# Editing a nanobody against the toxin MqsR

MqsR is a bacterial mRNA interferase, the RNA-cleaving toxin of a toxin-antitoxin pair. The site considered here is a helix and the loops beside it, the start of the following helix, and a separate loop farther along the chain. The binder is a nanobody (VHH) of 122 residues.

Target sequence: MTEKRKPTYDLDAVRAWARSSRFSITGSALRSAAALGFSSPDVVTAIQTIERKHFAKSMTSYADHREWQDVYHVPSEAGLLYVKFRADLVTEFLLLSFKEKSDG

Starting nanobody: QVQLVESGGGLVQAGGSLRLSCAASGSDIEDFPVGWYRQAPGKQRELVAVIMGGGLTYYADSVEGRSTISSDNAKNTVYLQLSSLKPEDTAVYYCNAKKYRAGRGRRVLDYWGQGTQVTVSS

The two are predicted to dock like this:
């Protein structure tokens, strides 16, 4: 697993994607978002609030060292969120994590 | 306040099907994640399925491929269709809505129905 301190993906593209019919989310991200009480529009709205200053890291997966995942720590009314996404050949992007960021 | 009323439970033979209904009042169901949970005797309540609008759904591994969660927003009702039922699906099934409470004391409010019994005989 490799990390870097610069985003791999353009935020304007991610925000536009989140508003599009290609918006796609993993089961684990959906379950954790629902546990926080977020509806689908709430998740999309939270993604619109992401700014470059919220960037935490870009990292590769264990399964594919060329697959970059961008991580943001996003302030919200539900607390600080851990938001992670990657590129996807079918859905443009894929939301991998949407959960409360643990301080510990 | 959100009120949830479950119905559609009953006794069914293994391999059979049931459709559970969760009628909501007090708020529109499309504005919140709505889920089905179940609790078998002697076990903790477990998540079965969730719908959060926009066609986004989640299924627990134990029911994936044998269940469909859907909504009818005009009737303000969420459905859980269960098929290929097994004795291990025997439980009280609860509808849940989660609503984020904005403010300094961040909280998730849980609204629960009273439950509907599903019993699957072998």
């Amino acid at each position: 697993m490799t990390e870097k301190r610069k985003p791999t993906y353009d935020l304007d593209a991610v925000r536009a994607w989140a508003r599009s019919s290609r918006f796609s989310i993993t089961g684990s991200a959906l379950r954790s978002a629902a546990a926080l009480g977020f509806s689908s529009p709430d998740v999309v709205t939270a993604i619109q609030t992401i700014e470059r200053k919220h960037f935490a890291k870009s990292m590769t997966s264990y399964a594919d060292h060329r697959e970059w995942q961008d991580v943001y720590h996003v302030p919200s009314e539900a607390g600080l969120l851990y938001v992670k996404f990657r590129a996807d050949l079918v859905t443009e992007f894929l939301l991998l994590s949407f959960k409360e960021k643990s301080d510990g | 306040q959100v009120q949830l009323v479950e119905s559609g439970g009953g006794l069914v033979q293994a391999g059979g099907s049931l459709r559970l209904s969760c009628a909501a009042s007090g708020s529109d169901i499309e504005d919140f994640p709505v889920g089905w949970y179940r609790q078998a005797p002697g076990k903790q309540r477990e998540l079965v399925a969730v719908i959060m609008g926009g066609g986004l759904t989640y299924y627990a591994d134990s029911v994936e491929g044998r269940s469909t969660i859907s909504s009818d927003n005009a009737k303000n009702t969420v459905y859980l269709q269960l098929s290929s039922l097994k004795p291990e699906d025997t439980a009280v099934y609860y509808c849940n809505a989660k609503k984020y409470r904005a403010g300094r004391g961040r909280r998730v409010l849980d609204y629960w129905g009273q439950g509907t019994q599903v019993t699957v005989s072998s």

All the complexes described here are computer models, and every binding outcome is a prediction drawn from them, not a measurement. Residues are numbered sequentially along each chain, without an antibody numbering scheme. Each step applies one or more edits to the template, meaning the best nanobody so far, and is judged against it.

In the starting model, the binder's CDR1 places P33 against target A34, G37 and F38. In CDR2, M52 covers target L30, A33, A34 and S39 and makes a backbone hydrogen bond with S40. Binder L56 meets target I25, while binder Y58 lies on target G27 and R31, hydrogen bonding to the arginine. CDR3 reaches target A35, L36 and the loop from E77 to G79.

## The CDR3 loop and the CDR2 face

Step 1, G105P, leaves predicted binding essentially unchanged. Neither glycine nor proline holds a steady contact with the target from this CDR3 position. Nearby, binder Y100 gives up its hydrogen bonds to the backbone of target E77 and A78, along with its packing on A78, and picks up F38. The loop seems to tolerate the more rigid residue, but the edit is not kept.

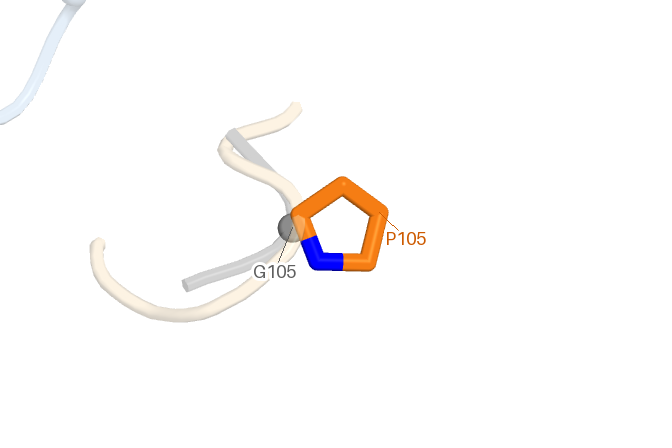
G105P, with the old side chain gray and the new one orange; target residues are blue in these close-ups, but none is near enough to appear here. Dashes in these pictures mark polar contacts in a single prediction; only those that persist from model to model count as bonds in the text.

Step 2, V50I+L56P+Y58R+A102V, gives a large predicted loss. The variant has no reliable docked position, so only the old contacts can guide us. Binder V50 and A102 only graze the target, whereas L56 and Y58 rest on target I25, G27 and R31. Proline may distort the CDR2 backbone, and an arginine at 58 would face the like charge of target R31. Either is plausible, but the edits cannot be separated.

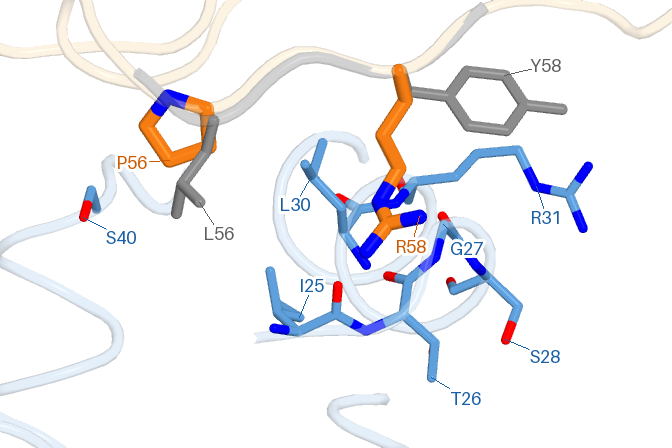
Y58R and L56P, laid onto the template's pose, near target I25, G27, L30, R31 and S40.

Step 3 combines L56I+V108Y, and the predicted loss is again large. The model cannot place this variant with confidence. In the template, binder L56 packs on target I25 and binder V108 on target L36, both pairings of aliphatic side chains. Isoleucine stays hydrophobic but branches closer to the backbone, and tyrosine is far bulkier than valine, so either could spoil the fit.

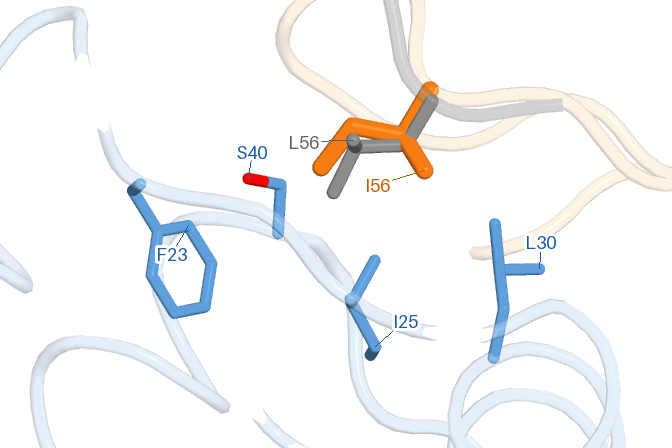
L56I, laid onto the template's pose, with target F23, I25, L30 and S40.

Step 4, L56E+Y100L, yields a predicted loss, with the pose left uncertain. Glutamate would put a charge where leucine meets the nonpolar target I25. Leucine at 100 lacks the ring and hydroxyl of the tyrosine, which packs on target E77 and A78 and hydrogen bonds to their backbone. The share due to each edit is unknown.

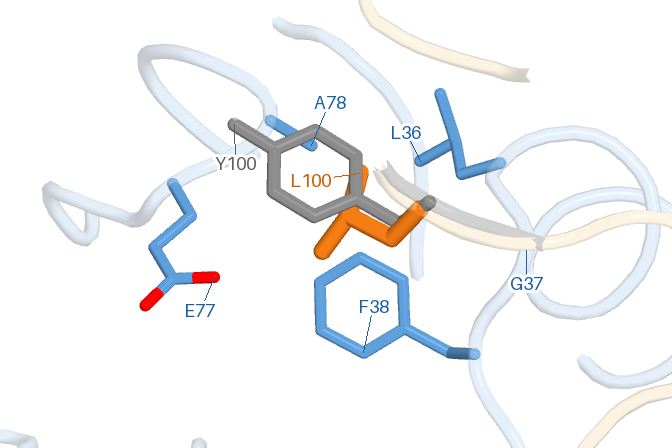
Y100L beside target L36, G37, F38, E77 and A78.

## CDR1 and CDR2 along the target helix

Step 5 makes P33A+M52L and brings a predicted loss. At binder position 33, alanine still touches target A34 and G37 but no longer reaches F38. Leucine at 52 retains target L30, A34 and S39, while dropping A33 and the backbone hydrogen bond with S40. Binder G53 now bonds to S40 instead, and binder Y100 picks up F38. These substitute contacts apparently do not make up for thinner packing in the middle of the site.

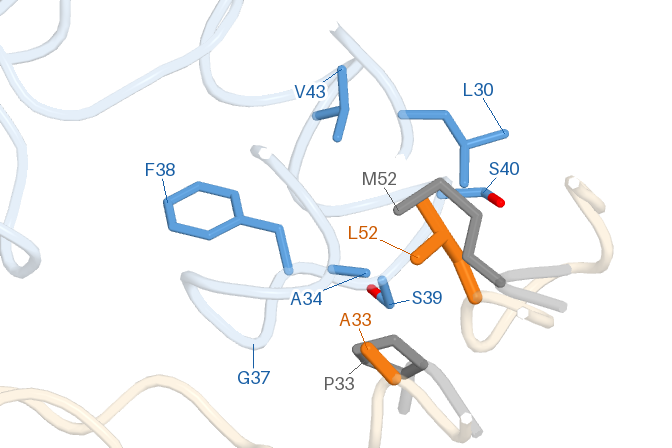
M52L and P33A among target L30, A34, G37, F38, S39 and S40.

With E30S+Y58V, step 6 produces a large predicted loss. No dependable pose emerges. Binder E30 only brushes target S39, so it has little contact to give up. Valine at 58, however, has neither the reach nor the flat face that tyrosine lays over target G27 and R31, which makes it the likelier cause.

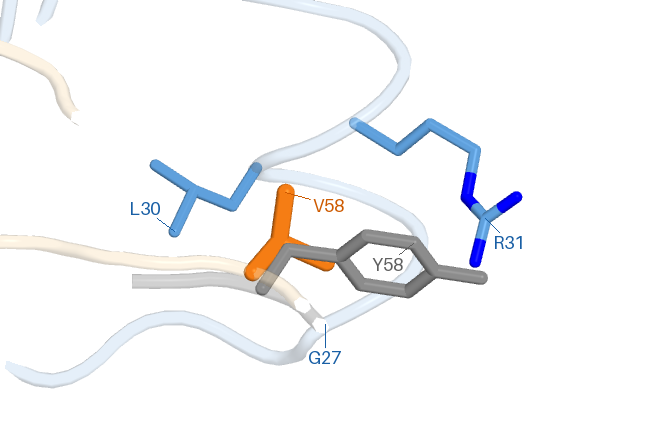
Y58V next to target G27, L30 and R31.

Step 7 is the single edit P33S, a predicted loss. Its docking is too uncertain to read new contacts from, but the effect belongs to this position alone. Proline offers a compact nonpolar ring to target A34, G37 and F38, and it also restrains the CDR1 backbone. The smaller, polar and more flexible serine probably does both jobs less well.

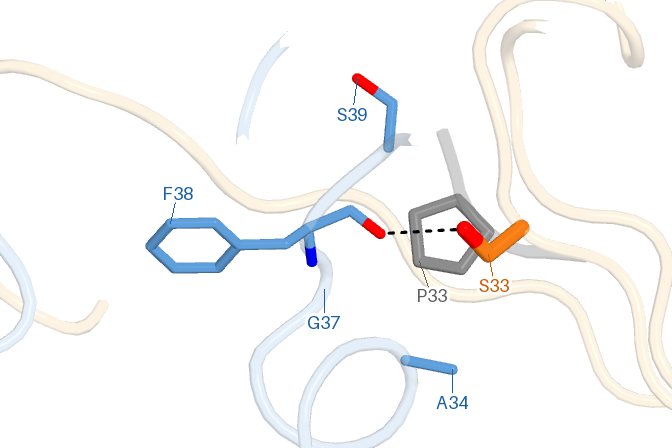
P33S facing target A34, G37, F38 and S39.

For step 8, M52F+Y58W, the prediction is a large loss. The complex again fails to settle into a credible arrangement. Both edits add bulk to CDR2. Methionine can bend to follow the surface from target L30 to S39, which a rigid phenyl ring may not manage, and tryptophan changes the ring over target G27 and R31. This step alone cannot tell which matters.

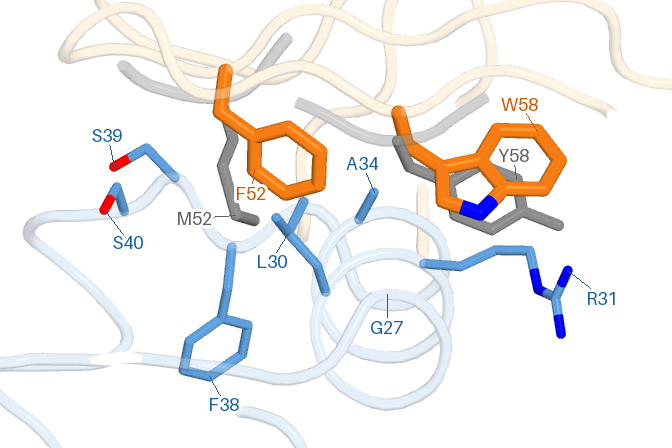
M52F and Y58W with target G27, L30, R31, A34, S39 and S40.

## The flanks of the interface

Step 9, Y58W+Y100G+G105P+V108I, earns a predicted gain and becomes the template. Binder W58 packs on target G27 and R31 without the tyrosine's hydrogen bond, and framework L47 also loses touch with R31. Binder I108 stays on target L36, P105 has no steady contact, and G100 only skims target L36, G37 and E77.

The contacts do not readily explain the gain, though a broader ring at 58 and a slightly larger side chain at 108 may bury more surface. No one edit can take the credit. Since tryptophan is accommodated here, M52F becomes the stronger suspect in step 8.

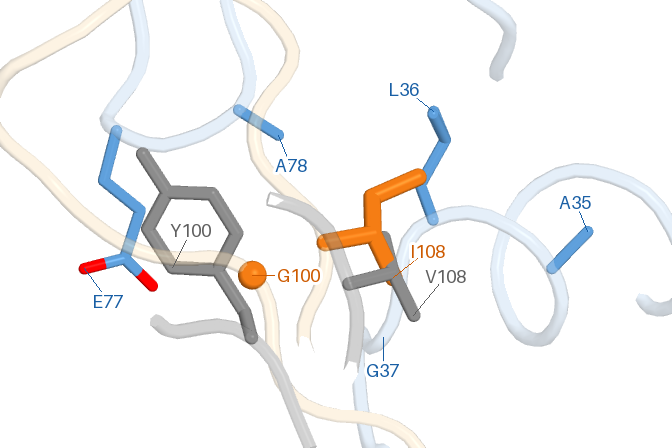
Y100G and V108I near target A35, L36, G37, E77 and A78.

Step 10 introduces D31P+A102T, for a predicted loss. Binder D31 lies lightly against target S39 and D42, and proline keeps only the faint touch on S39. Threonine at 102 loses the packing that alanine makes on target E77 in this template. Binder L47 returns to target R31, but binder M52 loses its backbone hydrogen bond with target S40. Edits at the margins may therefore be shifting the center of the interface.

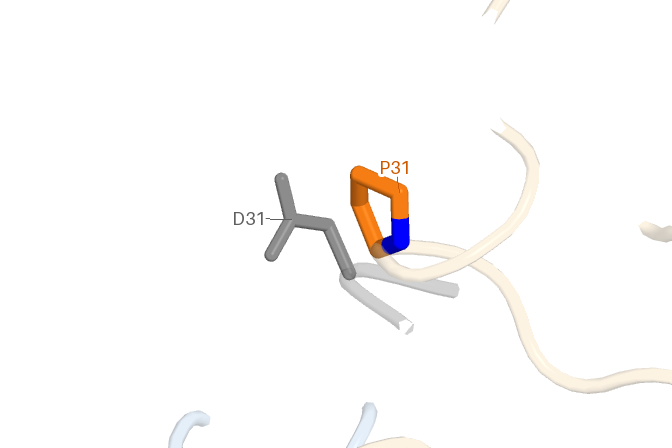
D31P, with no target residue close enough to be drawn.

## The surface around target G37

A large predicted loss follows from P33K+L56V in step 11. The variant cannot be positioned reliably. In the template, binder P33 nestles against target A34, G37, F38 and S39, a close fit that seems to leave little room for a long, charged lysine. Valine at 56 also shortens the side chain that reaches target I25, so both edits may contribute.

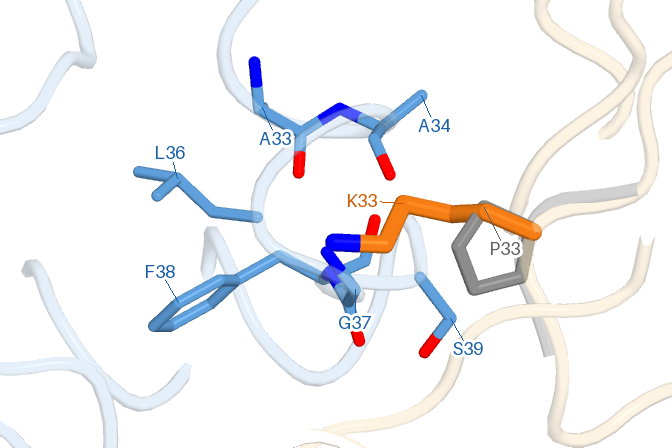
P33K, laid onto the template's pose, among target A33, A34, L36, G37, F38 and S39.

Step 12 makes P33V alone and also results in a large predicted loss. The model offers no trustworthy pose. Valine is nonpolar and close to proline in size, so hydrophobicity alone seems insufficient against target A34, G37, F38 and S39. The shape of the ring, or the backbone conformation it enforces, is probably what counts.

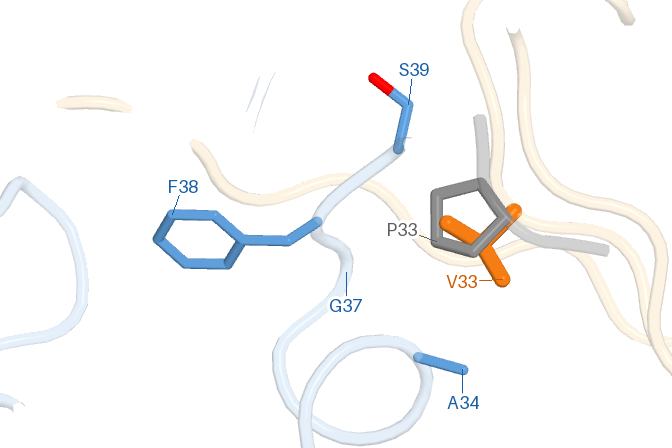
P33V against target A34, G37, F38 and S39.

Step 13, G100Y, delivers a predicted gain, and the tyrosine is carried forward. Where glycine hardly met the target, binder Y100 packs on target F38, D42, E77 and A78 and forms a backbone hydrogen bond with G37. The ring appears to fill the space between the target's two loops. As a single edit, this also suggests that step 9 gained despite Y100G.

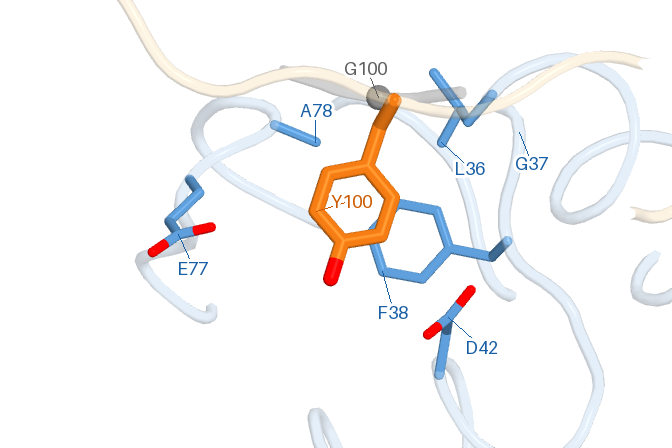
G100Y with target L36, G37, F38, D42, E77 and A78.

In step 14, P33S on this template comes out as a large predicted loss. Serine packs only on target A34 and hydrogen bonds to the backbone of F38, in place of proline's wider coverage. The backbone bond to target S40 moves from binder M52 to G53, and a salt bridge that the template makes between binder K99 and target D42 disappears. Binder L47 regains target R31 and binder Y100 bonds to the backbone of target A78, yet these additions apparently cannot compensate.

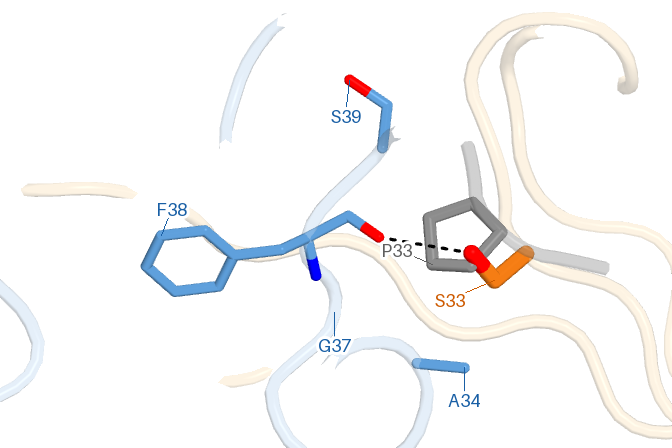
P33S beside target A34, G37, F38 and S39.

## Target D42 and its surroundings

Step 15 pairs T57S+K99L and incurs a large predicted loss. Binder position 57 only grazes target L30, whether it holds threonine or serine. Leucine at 99, by contrast, loses the lysine's salt bridge to target D42 and finds no steady contact in return. Removing that charge pair is the likelier explanation, although the edits are not tested separately.

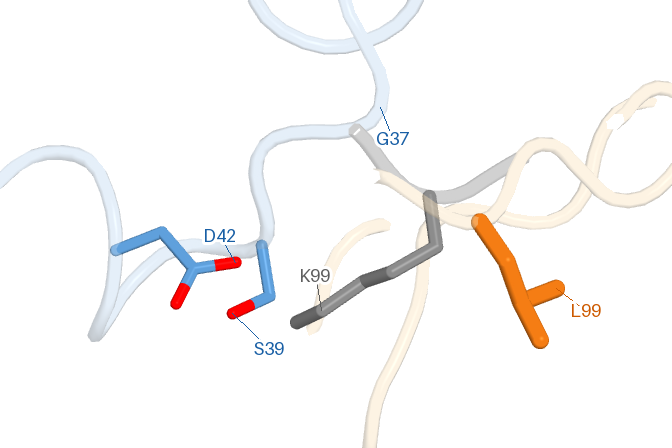
K99L near target G37, S39 and D42.

Step 16, E30S+Y100H, shows a predicted gain and takes over as the template. Binder position 30 has no steady target contact before or after. Binder H100 keeps the backbone hydrogen bond with target G37 and the packing on F38, D42 and A78, but leaves E77. The contacts alone do not account for the result. A smaller polar ring may suit this partly acidic spot, or removing the binder's glutamate may ease repulsion from target D42. That E30S is tolerated here further implicates Y58V in step 6.

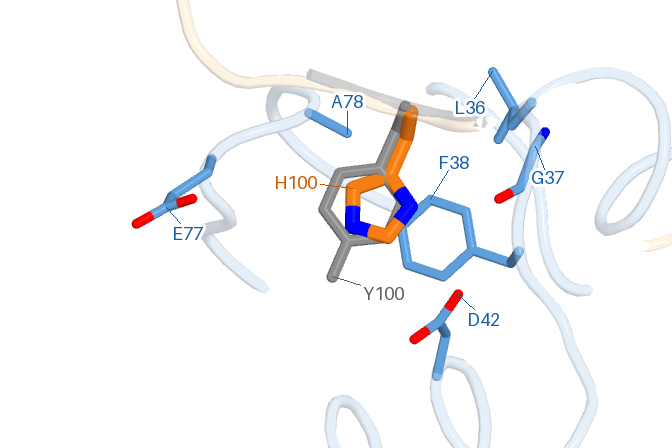
Y100H among target L36, G37, F38, D42, E77 and A78.

Step 17, P33S+M52L+W58Y+I108V, leads to a large predicted loss. Binder S33 packs on target A34 and bonds to its backbone but abandons G37, F38 and S39. Binder L52 loses target A33 and the backbone bond with S40, which binder G53 and L56 now engage instead. The salt bridge from binder K99 to target D42 breaks. Binder Y58 and V108 touch the same target residues as the side chains they replace. The pattern echoes steps 5 and 14, pointing toward positions 33 and 52 without isolating either.

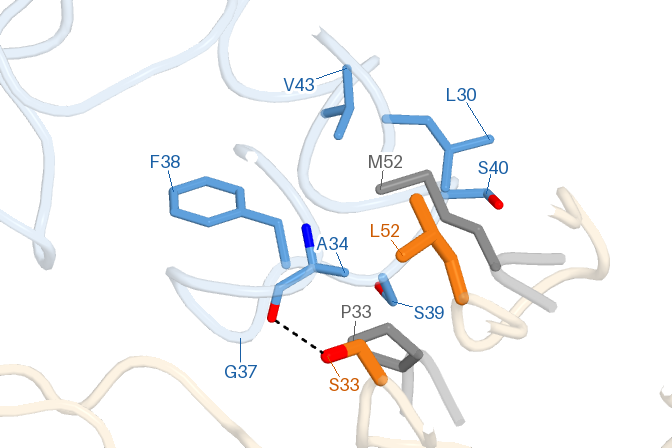
M52L and P33S with target L30, A34, G37, F38, S39 and S40.

## The assembled interface

The best design is the template from step 16, which differs from the start by E30S+Y58W+Y100H+G105P+V108I. It shows a large predicted gain over the starting nanobody, and its interface is modeled with confidence.

Best nanobody: QVQLVESGGGLVQAGGSLRLSCAASGSDISDFPVGWYRQAPGKQRELVAVIMGGGLTWYADSVEGRSTISSDNAKNTVYLQLSSLKPEDTAVYYCNAKKHRAGRPRRILDYWGQGTQVTVSS

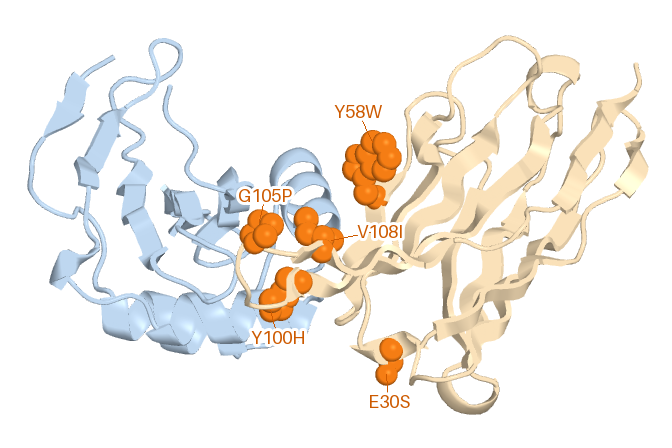
The whole complex, with MqsR pale blue, the nanobody pale orange and the side chains that differ from the start shown as orange spheres.

## What MqsR wants from a binder

At the center, the predictions favor proline at binder position 33, set against target A34 and G37 to S39. Every variant that replaces it brings a predicted loss, including serine and valine on their own. Beside it they favor a flexible methionine at 52, spanning target L30 to S40 and bonding to the S40 backbone, and a leucine at 56 on target I25. The evidence for these two comes only from combined edits.

On one flank, the models prefer an aromatic ring at binder 58 over target G27, L30 and R31, with tryptophan in the best design. On the other, they favor histidine or tyrosine at binder 100 between target F38 and A78, lysine at 99 opposite target D42, and a modest aliphatic residue such as isoleucine at 108 on target L36. Binder K98, A102 and R106 complete the rim at target A35 and E77 to G79.

Binder positions 30 and 105 make no steady contact and appear to allow more freedom. The predictions argue against losing the proline at 33 or the positive charge at 99, and, less firmly, against putting charge or extra bulk into the hydrophobic contacts at 52 and 56. They also caution against trading close central packing for new hydrogen bonds, which repeatedly appear in variants with weaker predicted binding.